# Redesigning a nanobody against the regulatory protein AsnC

The surface this nanobody covers on AsnC, a regulatory protein from Micrococcales, consists mainly of a helix, a strand and the short loop joining them. It mixes hydrophobic side chains with polar ones, including several arginines.

Target sequence: MTDYDLTDQRLLTALDDHPRRPVALLAERLAMARGTVQSRLARLREDGRLRLHSTRIRPGSLGYGTRAFVMASVEQNSFERSMSALVDLPEVIECVAVSGAEDIVCQVIARDNAHLFEVTQHMMRIPGILRTSTSIVLQEYIELRMAQLLARDEPRRP

Starting nanobody: QVQLQESGGGLVQAGGSLRLSCAASGRTDRINTMGWYRQAPGKERELVATISSSGSTYYADSVRGRFTIARDNAKNTVYLQMNSLNPEDTAVYYCNAVLSLGGVFDQEQYWGQGTQVTVSS

This is the structural model for those sequences.
């Protein structure tokens, strides 16, 4: 299921607590050689198990105060072309295929509602996107988080 | 739901003109924006021009100054006057309508079957 061991868990938890901690201090705190800390961090990043640093940016700090989920029906004959066109819209920060009545859900950020409307108009200009439905985020109750899973005592069971 | 029927395509010599028409039927009361797209062989479908119910227009850079979009709301018909045609304008031209579904951001689009425009040199 996961390749995270106890050392990885301790390292990631220490970085959450003190994100600016130098490798030398991390190594001292964890009773590890500096080279081991460096190689563990490099492996986590190289294996793609950690997201890129830029994905930690809060959109509001870039002036994007509005967030929405845009659901869309997509013509299957042009699905790949439609996805490629969505990549060209920088305000689309995530797009996933979903089960159910719609085909995809995009997470979209915008400066305000007027800008969000412009983004949805750009999405509608993509010929393969047949229909959109938008839900604006009003309140974030739980932020993206993973740390609560790193500190568990027992292995996960099906 | 809306049905769109294009007409007016054909063969024309470079420098000539054509006028495309697209008539909408069905739930036309919900149409917010109408427009034209085109698809040349081997290329992706691209926007040519749009017009809103209030008459606001948009044109792609490649056609600005040569093409004029107009709308007759009483007939639920959109027109594309194409002047100074060149061979690069050769494509299948598709009528498009964007309908409002009730929510501010909830929209659905419909397409016509397309009409061929061929510009000979």
């Amino acid at each position: 299921m996961t390749d995270y061991d106890l050392t990885d868990q301790r390292l990631l938890t220490a970085l959450d607590d003190h994100p600016r901690r130098p490798v030398a201090l991390l190594a001292e705190r964890l009773a590890m050689a500096r080279g081991t800390v460096q190689s563990r961090l490099a492996r986590l990043r190289e294996d793609g198990r950690l997201r890129l640093h830029s994905t930690r940016i809060r959109p509001g700090s870039l002036g994007y105060g509005t967030r929405a989920f845009v659901m869309a029906s997509v013509e299957q004959n042009s699905f790949e072309r439609s996805m490629s066109a969505l990549v060209d819209l920088p305000e689309v920060i995530e797009c996933v295929a979903v089960s159910g009545a719609e085909d995809i859900v995009c997470q979209v950020i915008a400066r305000d509602n007027a800008h969000l409307f412009e983004v949805t108009q750009h999405m509608m200009r993509i010929p393969g996107i047949l229909r959109t439905s938008t839900s604006i985020v009003l309140q974030e109750y739980i932020e993206l988080r993973m740390a609560q899973l790193l500190a568990r005592d027992e292995p996960r069971r099906p | 739901q809306v049905q769109l029927q294009e007409s007016g395509g054909g063969l024309v010599q470079a420098g000539g003109s054509l006028r495309l028409s697209c008539a909408a039927s069905g739930r036309t009361d919900r149409i917010n924006t109408m427009g034209w797209y085109r698809q040349a062989p081997g290329k992706e479908r691209e926007l040519v021009a749009t017009i809103s119910s209030s008459g606001s227009t948009y044109y792609a850079d490649s056609v600005r100054g040569r093409f004029t979009i107009a709308r007759d709301n009483a007939k639920n018909t959109v027109y594309l006057q194409m002047n100074s045609l060149n061979p690069e304008d050769t494509a299948v031209y598709y009528c498009n309508a964007v309908l409002s579904l009730g929510g501010v951001f909830d929209q659905e689009q419909y397409w016509g079957q397309g009409t061929q425009v061929t510009v000979s040199s």

Every structure here is modeled, and every statement about binding is a prediction drawn from the modeled interface, not a measurement. Residues are numbered sequentially along each chain, not by an antibody scheme. The starting nanobody has no reliable placement on the target, and each mutant is made from, and compared with, the best design so far.

## 1. V104M, D106E, E108S, Q109Y

Introducing these four CDR3 changes is predicted to lower binding. Neither the mutant nor the starting design settles into a trustworthy pose, so there are no contacts to explain the difference. The starting design stays.

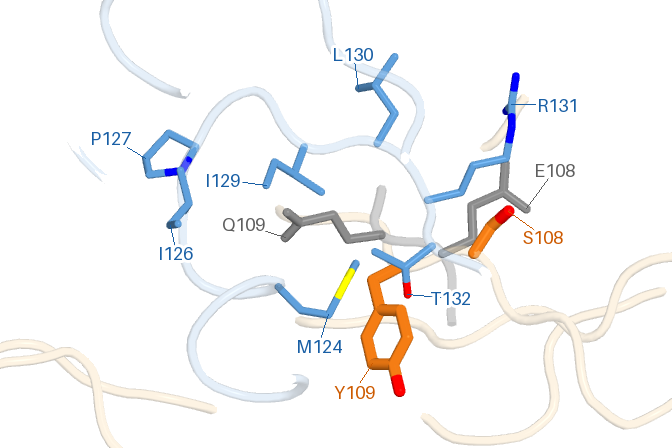
Q109Y and E108S near target Met124, Leu130 and Arg131, with old side chains in gray, new ones in orange and target residues in blue. In every panel, a dashed line is a polar contact in that particular model; the text goes by what most predictions agree on, which may be fewer bonds.

## 2. V104I, Q109R

The predicted outcome of V104I and Q109R, both in CDR3, is improved engagement of the target. A defined pose now appears, with binder Ile104 against target Phe117. Binder Arg109 hydrogen-bonds to the backbone of target Met124, Ile126 and Ile129, rests against Met124 and Leu130, and pairs its own backbone with that of Leu130.

A long, positive side chain plausibly suits the carbonyl oxygens exposed where the helix turns into the loop, though this mutant cannot separate the two changes. It becomes the best design so far.

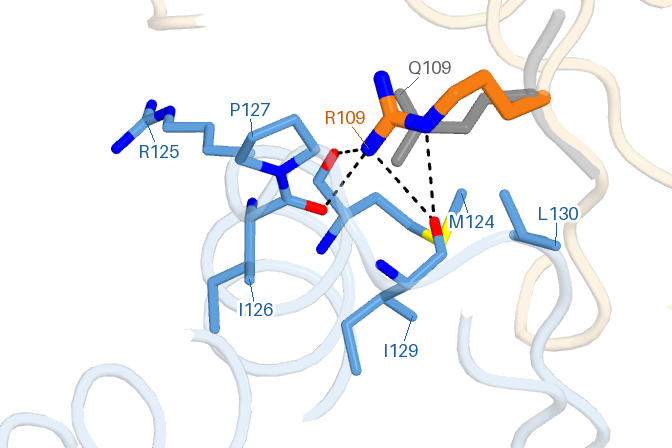
Q109R beside the target segment from Met124 to Leu130.

## 3. L101Y, D106Y, E108K, R109D

Given these four CDR3 changes, the model would expect greatly diminished binding. No dependable pose remains. Previously, binder Leu101 and Glu108 lay against target Arg131, with Glu108 forming a salt bridge, and binder Asp106 touched target Ser133 and hydrogen-bonded to the Thr134 backbone. The charge reversals could set lysine against Arg131 and aspartate against the loop carbonyls, but neither is tested alone. The mutant is dropped.

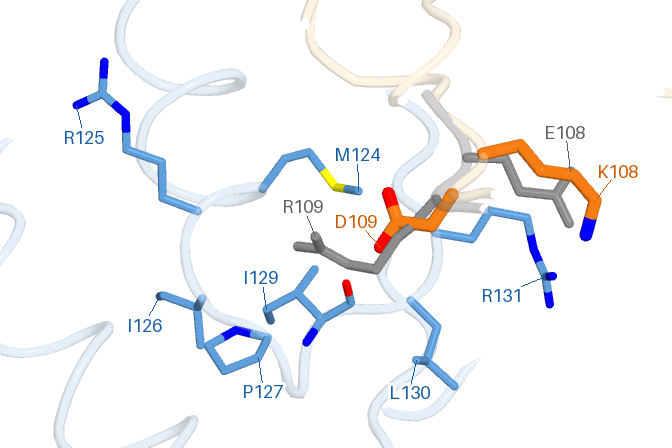
R109D and E108K laid onto the earlier design's pose, near target Met124 to Arg131.

## 4. I104V, R109K

Introducing I104V and R109K is predicted to leave binding about the same. Binder Val104 still meets target Phe117. Lys109 keeps the hydrogen bonds to the target backbone and adds one to Pro127, while losing the packing against Leu130.

Since valine is the starting residue at 104, the gain in mutant 2 probably owes most to the positive donor at 109. Mutant 2 remains the best design so far.

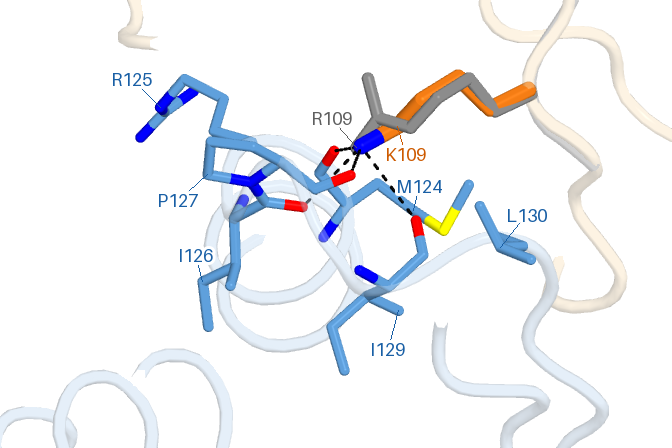
R109K beside target Met124, Ile126, Pro127 and Ile129.

## 5. N32Y, Y58K, D106S, R109K

The predicted outcome of these four changes is essentially no change in engagement. In CDR1, binder Asn32 only grazed target Phe117, whereas Tyr32 lies against it and hydrogen-bonds to Gln121. In CDR2, Lys58 keeps contact with target Arg125 but brings a like charge close to it.

Binder Ser106 loses the hydrogen bond to target Thr134, and Leu101 leaves Arg131, while Lys109 reproduces the arginine's contacts. Gains and losses may cancel, and nothing is carried forward.

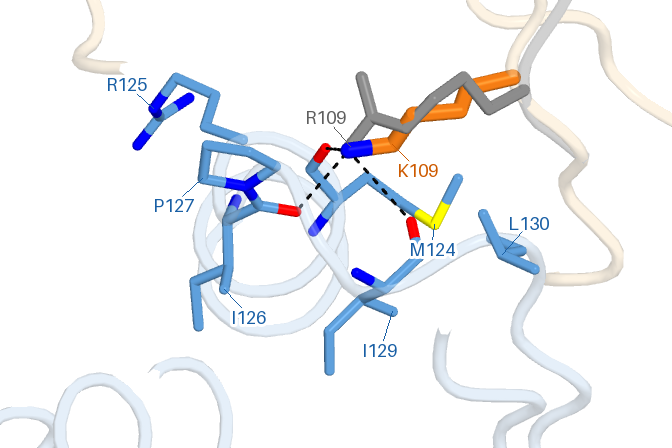
R109K with the target residues from Met124 to Leu130.

## 6. T50D, R109I

Given T50D and R109I, the model would expect diminished binding. In CDR2, binder Asp50 turns a marginal contact with target Arg125 into a salt bridge. Ile109 keeps the packing on target Met124 and Leu130 and the backbone pairing, but its side chain cannot donate hydrogen bonds to the loop. Binder Tyr37 also loses contact with target Pro127.

The new salt bridge apparently fails to make up for these losses, and the mutant is set aside.

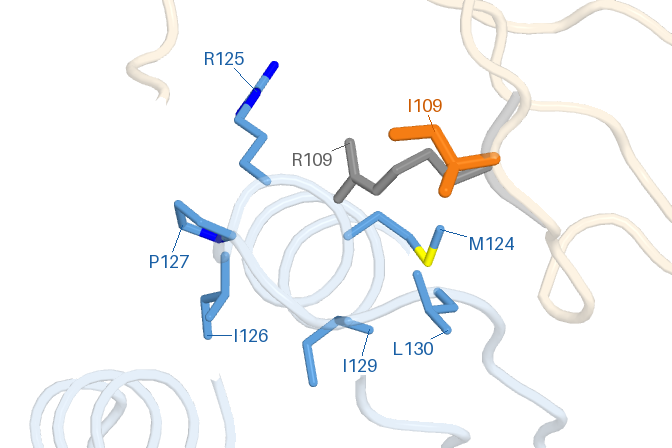
R109I next to target Met124, Ile126, Ile129 and Leu130.

## 7. Y58N, I104V, E108Q, R109L

Introducing these four changes is predicted to lower binding sharply. The model can no longer place the nanobody with confidence. Binder Gln108 lacks the charge for a salt bridge to target Arg131, Leu109 has no side-chain donor, and Asn58 offers Arg125 less surface than tyrosine did. Val104 was tolerated in mutant 4, so the cause probably lies among the other three. None is kept.

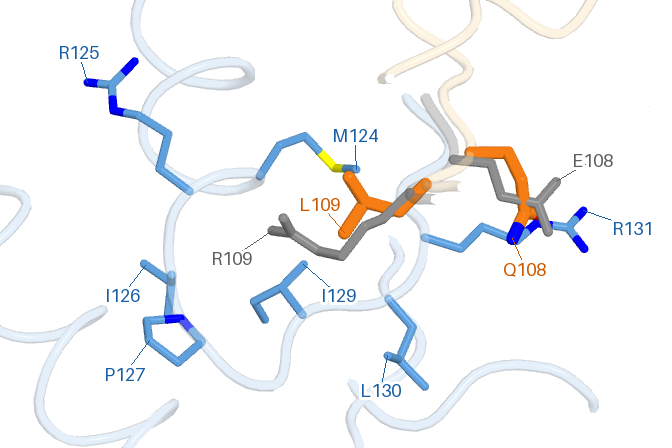
R109L and E108Q near target Met124, Leu130 and Arg131.

## 8. F105L, Q107I

The predicted outcome of F105L and Q107I, both in CDR3, is a large loss of engagement. The mutant has no reliable pose. Binder Phe105 sat among target Asn113, Leu116, Phe117, Thr134 and Ile136, a largely hydrophobic site that leucine may fill poorly.

Binder Gln107 hydrogen-bonded to target Thr120, touched Met124 and paired its backbone with Thr132. Isoleucine cannot make the side-chain bond. Either change could be responsible, and both are discarded.

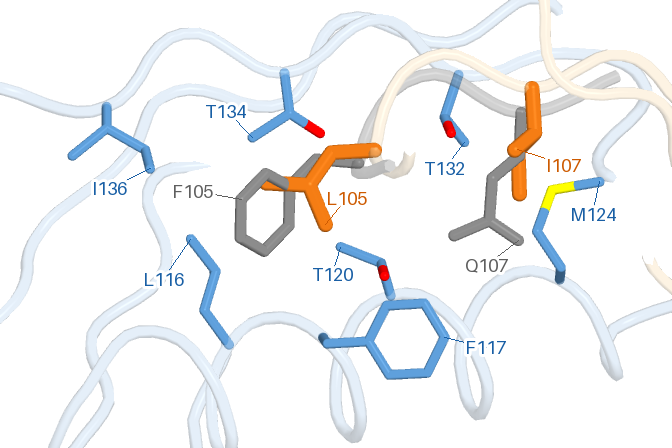
F105L and Q107I among target Leu116, Phe117, Thr120, Met124, Thr134 and Ile136.

## 9. T50N, L101A, E108D, R109Y

Given these four changes, the model would expect much weaker binding. No convincing pose is found. Binder Ala101 and Asp108 both shorten side chains that lay against target Arg131, and Tyr109 puts a neutral ring where arginine bonded to the loop. Binder Thr50 had only brushed target Arg125, making the CDR3 changes the likelier causes. Mutant 2 stays in place.

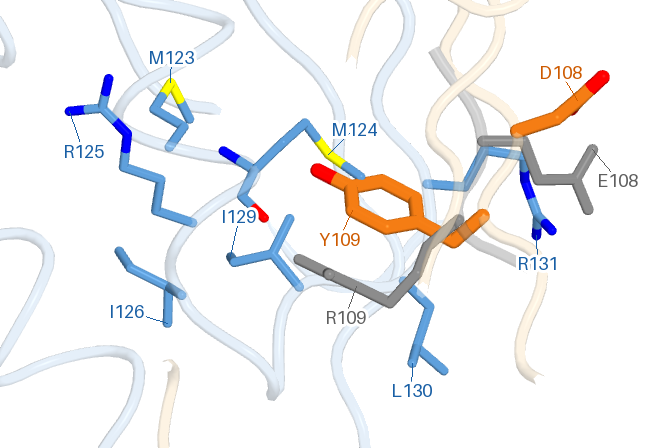
R109Y and E108D laid onto the earlier design's pose, near target Met124, Leu130 and Arg131.

## 10. L101E, I104L, D106F, R109Y

Introducing these four CDR3 changes is predicted to lower binding greatly. Binder Glu101 could in principle pair with target Arg131, and Leu104 stays hydrophobic opposite Phe117, yet no stable placement emerges. Phe106 removes the carboxylate beside the target strand, and Tyr109 removes the positive charge at the loop. Their separate effects are unknown, and the mutant is not kept.

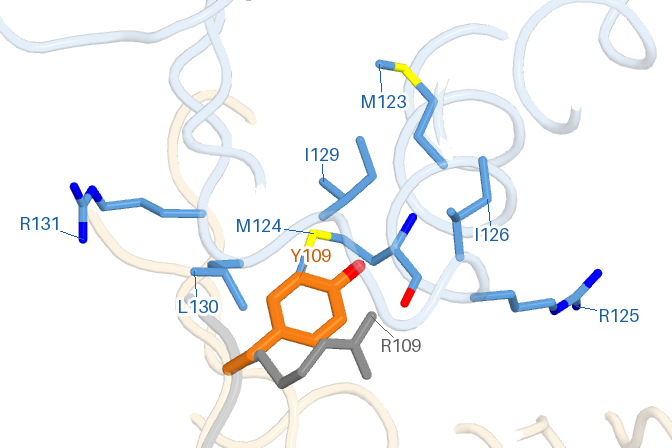
R109Y laid onto the earlier design's pose, beside target Met124, Ile126, Ile129 and Leu130.

## 11. V98Y, D106P

The predicted outcome of V98Y and D106P, both in CDR3, is a steep loss of engagement. The pose becomes uncertain even with binder Arg109 retained. Binder Val98 touched target Met124, where tyrosine may be too bulky. Proline at 106 removes a backbone NH and constrains the segment running along the target strand. Serine was tolerated there in mutant 5, so distortion seems more plausible than loss of the acid. Both changes are dropped.

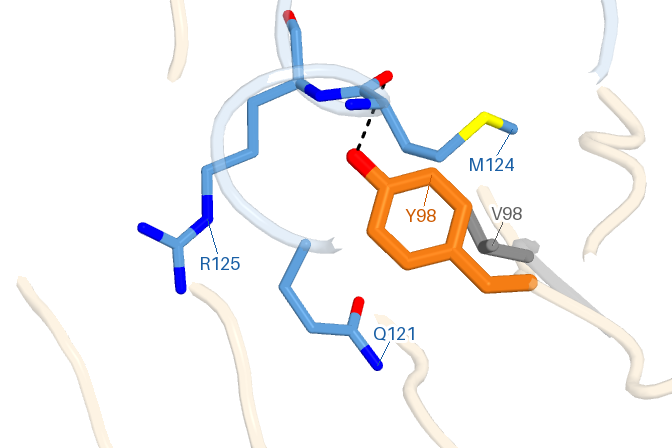
V98Y near target Gln121, Met124 and Arg125.

## 12. Y58Q, I104K

Given Y58Q and I104K, the model would expect roughly unaltered binding. Binder Gln58 lies against target Arg125 as the tyrosine did. Lys104 makes only glancing contact with target Phe117, and binder Leu101 loses its contact with Arg131. These positions appear forgiving, perhaps because they flank the main interface. Mutant 2 is still the best design so far.

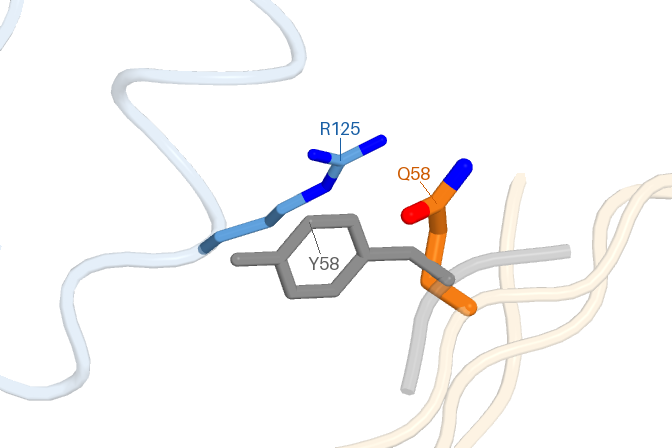
Y58Q beside target Arg125.

## 13. E108D, R109Y

Introducing E108D and R109Y is predicted to lower binding markedly. These two changes from mutant 9 suffice to leave the pose unresolved. Binder Asp108 keeps the charge but may be too short to reach target Arg131, while the single hydroxyl of Tyr109 seems a poor substitute for arginine's several donors. The two effects remain entangled, and the mutant is discarded.

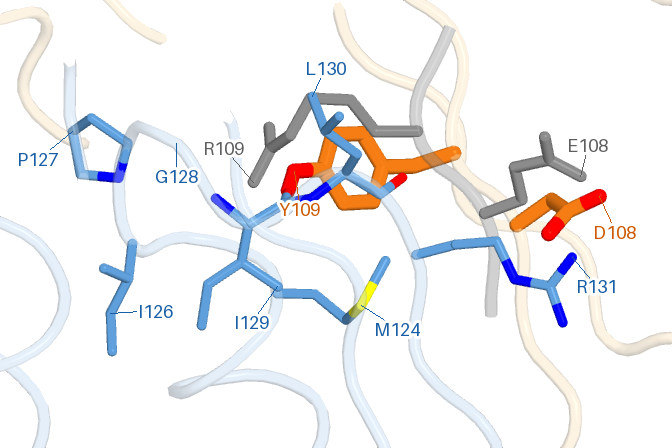
R109Y and E108D beside the target segment from Met124 to Arg131.

## 14. V98L, G103S

The predicted outcome of V98L and G103S, both in CDR3, is improved engagement. Binder Leu98 rests against target Met124, as valine did, and Arg109 gains contact with target Pro127. Neither glycine nor serine at 103 touches the target consistently.

Leucine may fit Met124 more snugly without tyrosine's bulk, or serine may stiffen CDR3, but the contacts do not say which matters. This becomes the best design so far.

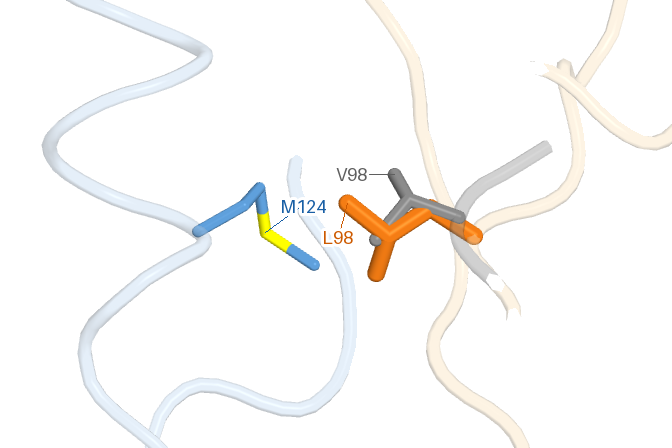
V98L beside target Met124.

## 15. N32Y, T33S

Given N32Y and T33S in CDR1, the model would expect greatly diminished binding. Binder Asn32 has no lasting target contact in mutant 14, and Tyr32 only skims target Gln121 and Met124. Ser33 loses the hydrogen bond that Thr33 made to Gln121, although binder Gln107 picks one up with target Thr120.

The lost bond may contribute, but these small shifts hardly explain so large a drop. Mutant 14 stays.

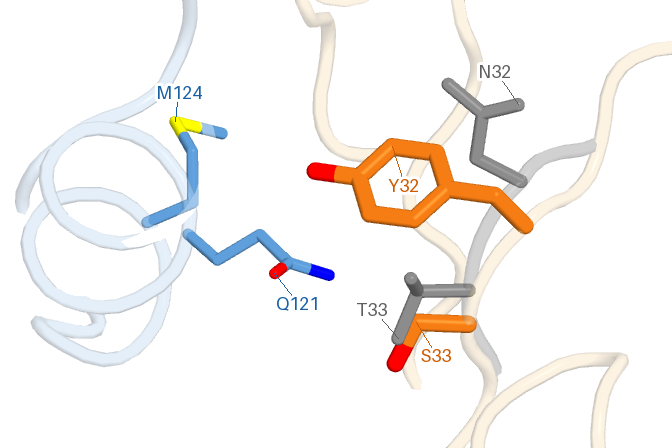
N32Y and T33S near target Gln121 and Met124.

## 16. N32Y, T33S, L99V, S100V

Introducing N32Y and T33S together with L99V and S100V is predicted to raise binding. Binder Tyr32 now lies against target Phe117 and Gln121. Ser33 still lacks the bond to Gln121, and CDR3 positions 99 and 100 make no persistent target contact before or after. Binder Gln107 loses contact with target Met124, and Arg109 with Pro127.

Only the two valines distinguish this mutant from the previous one, so together they reverse the outcome. Their branched side chains may shape CDR3 so that Tyr32 can settle onto the helix. All four changes are kept.

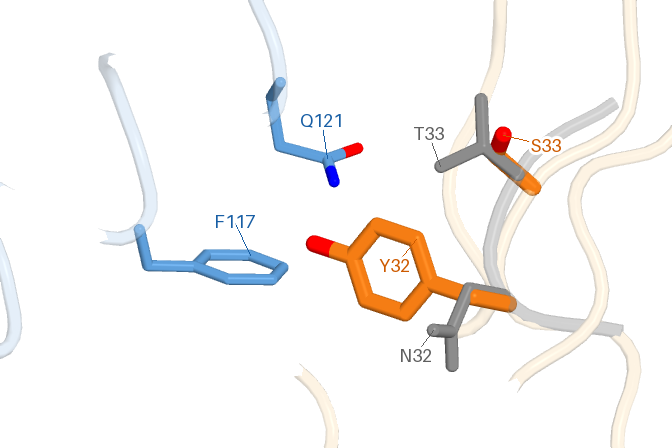
N32Y and T33S near target Phe117 and Gln121.

## What this target wants from a binder

Mutant 16 is the best design overall, carrying N32Y, T33S, V98L, L99V, S100V, G103S, V104I and Q109R. Its predicted binding is far better than that of the start, though the modeled interface is only moderately confident.

Final nanobody: QVQLQESGGGLVQAGGSLRLSCAASGRTDRIYSMGWYRQAPGKERELVATISSSGSTYYADSVRGRFTIARDNAKNTVYLQMNSLNPEDTAVYYCNALVVLGSIFDQERYWGQGTQVTVSS

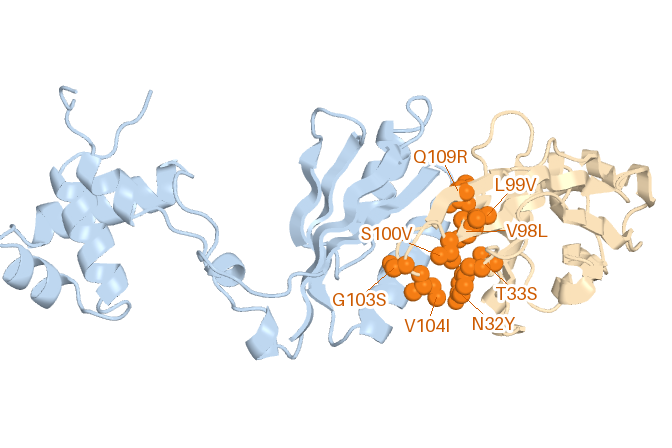
The whole final complex, with the target in pale blue, the binder in pale orange and side chains that differ from the start as orange spheres.

The predictions favor a CDR3 that runs along the target strand, with binder residues 105 to 109 carrying the interface. The clearest preference is at 109, for arginine or lysine donating hydrogen bonds to the backbone of target Met124, Ile126 and Ile129.

They also favor retaining binder Phe105 against target Leu116, Phe117 and Ile136, Glu108 paired with Arg131, and Gln107, which finally bonds to Gln121 and the Thr132 backbone. None of these three was changed alone.

Around this core, the favored design places binder Leu98 on target Met124 and Tyr32 on Phe117, the latter accompanied by valines at 99 and 100. In the framework, unchanged throughout, binder Tyr37, Leu47 and Trp111 cover target Arg125 and Pro127, while Glu44 forms a salt bridge with Arg81. Binder positions 58 and 104 allow more variety.

The predictions disfavor combinations that put a neutral or acidic residue at 109, replace Glu108, shrink Phe105, or bring in tyrosine at 98 and proline at 106. They also caution against judging CDR1 changes apart from CDR3, where residues with no steady target contact can alter the expected result.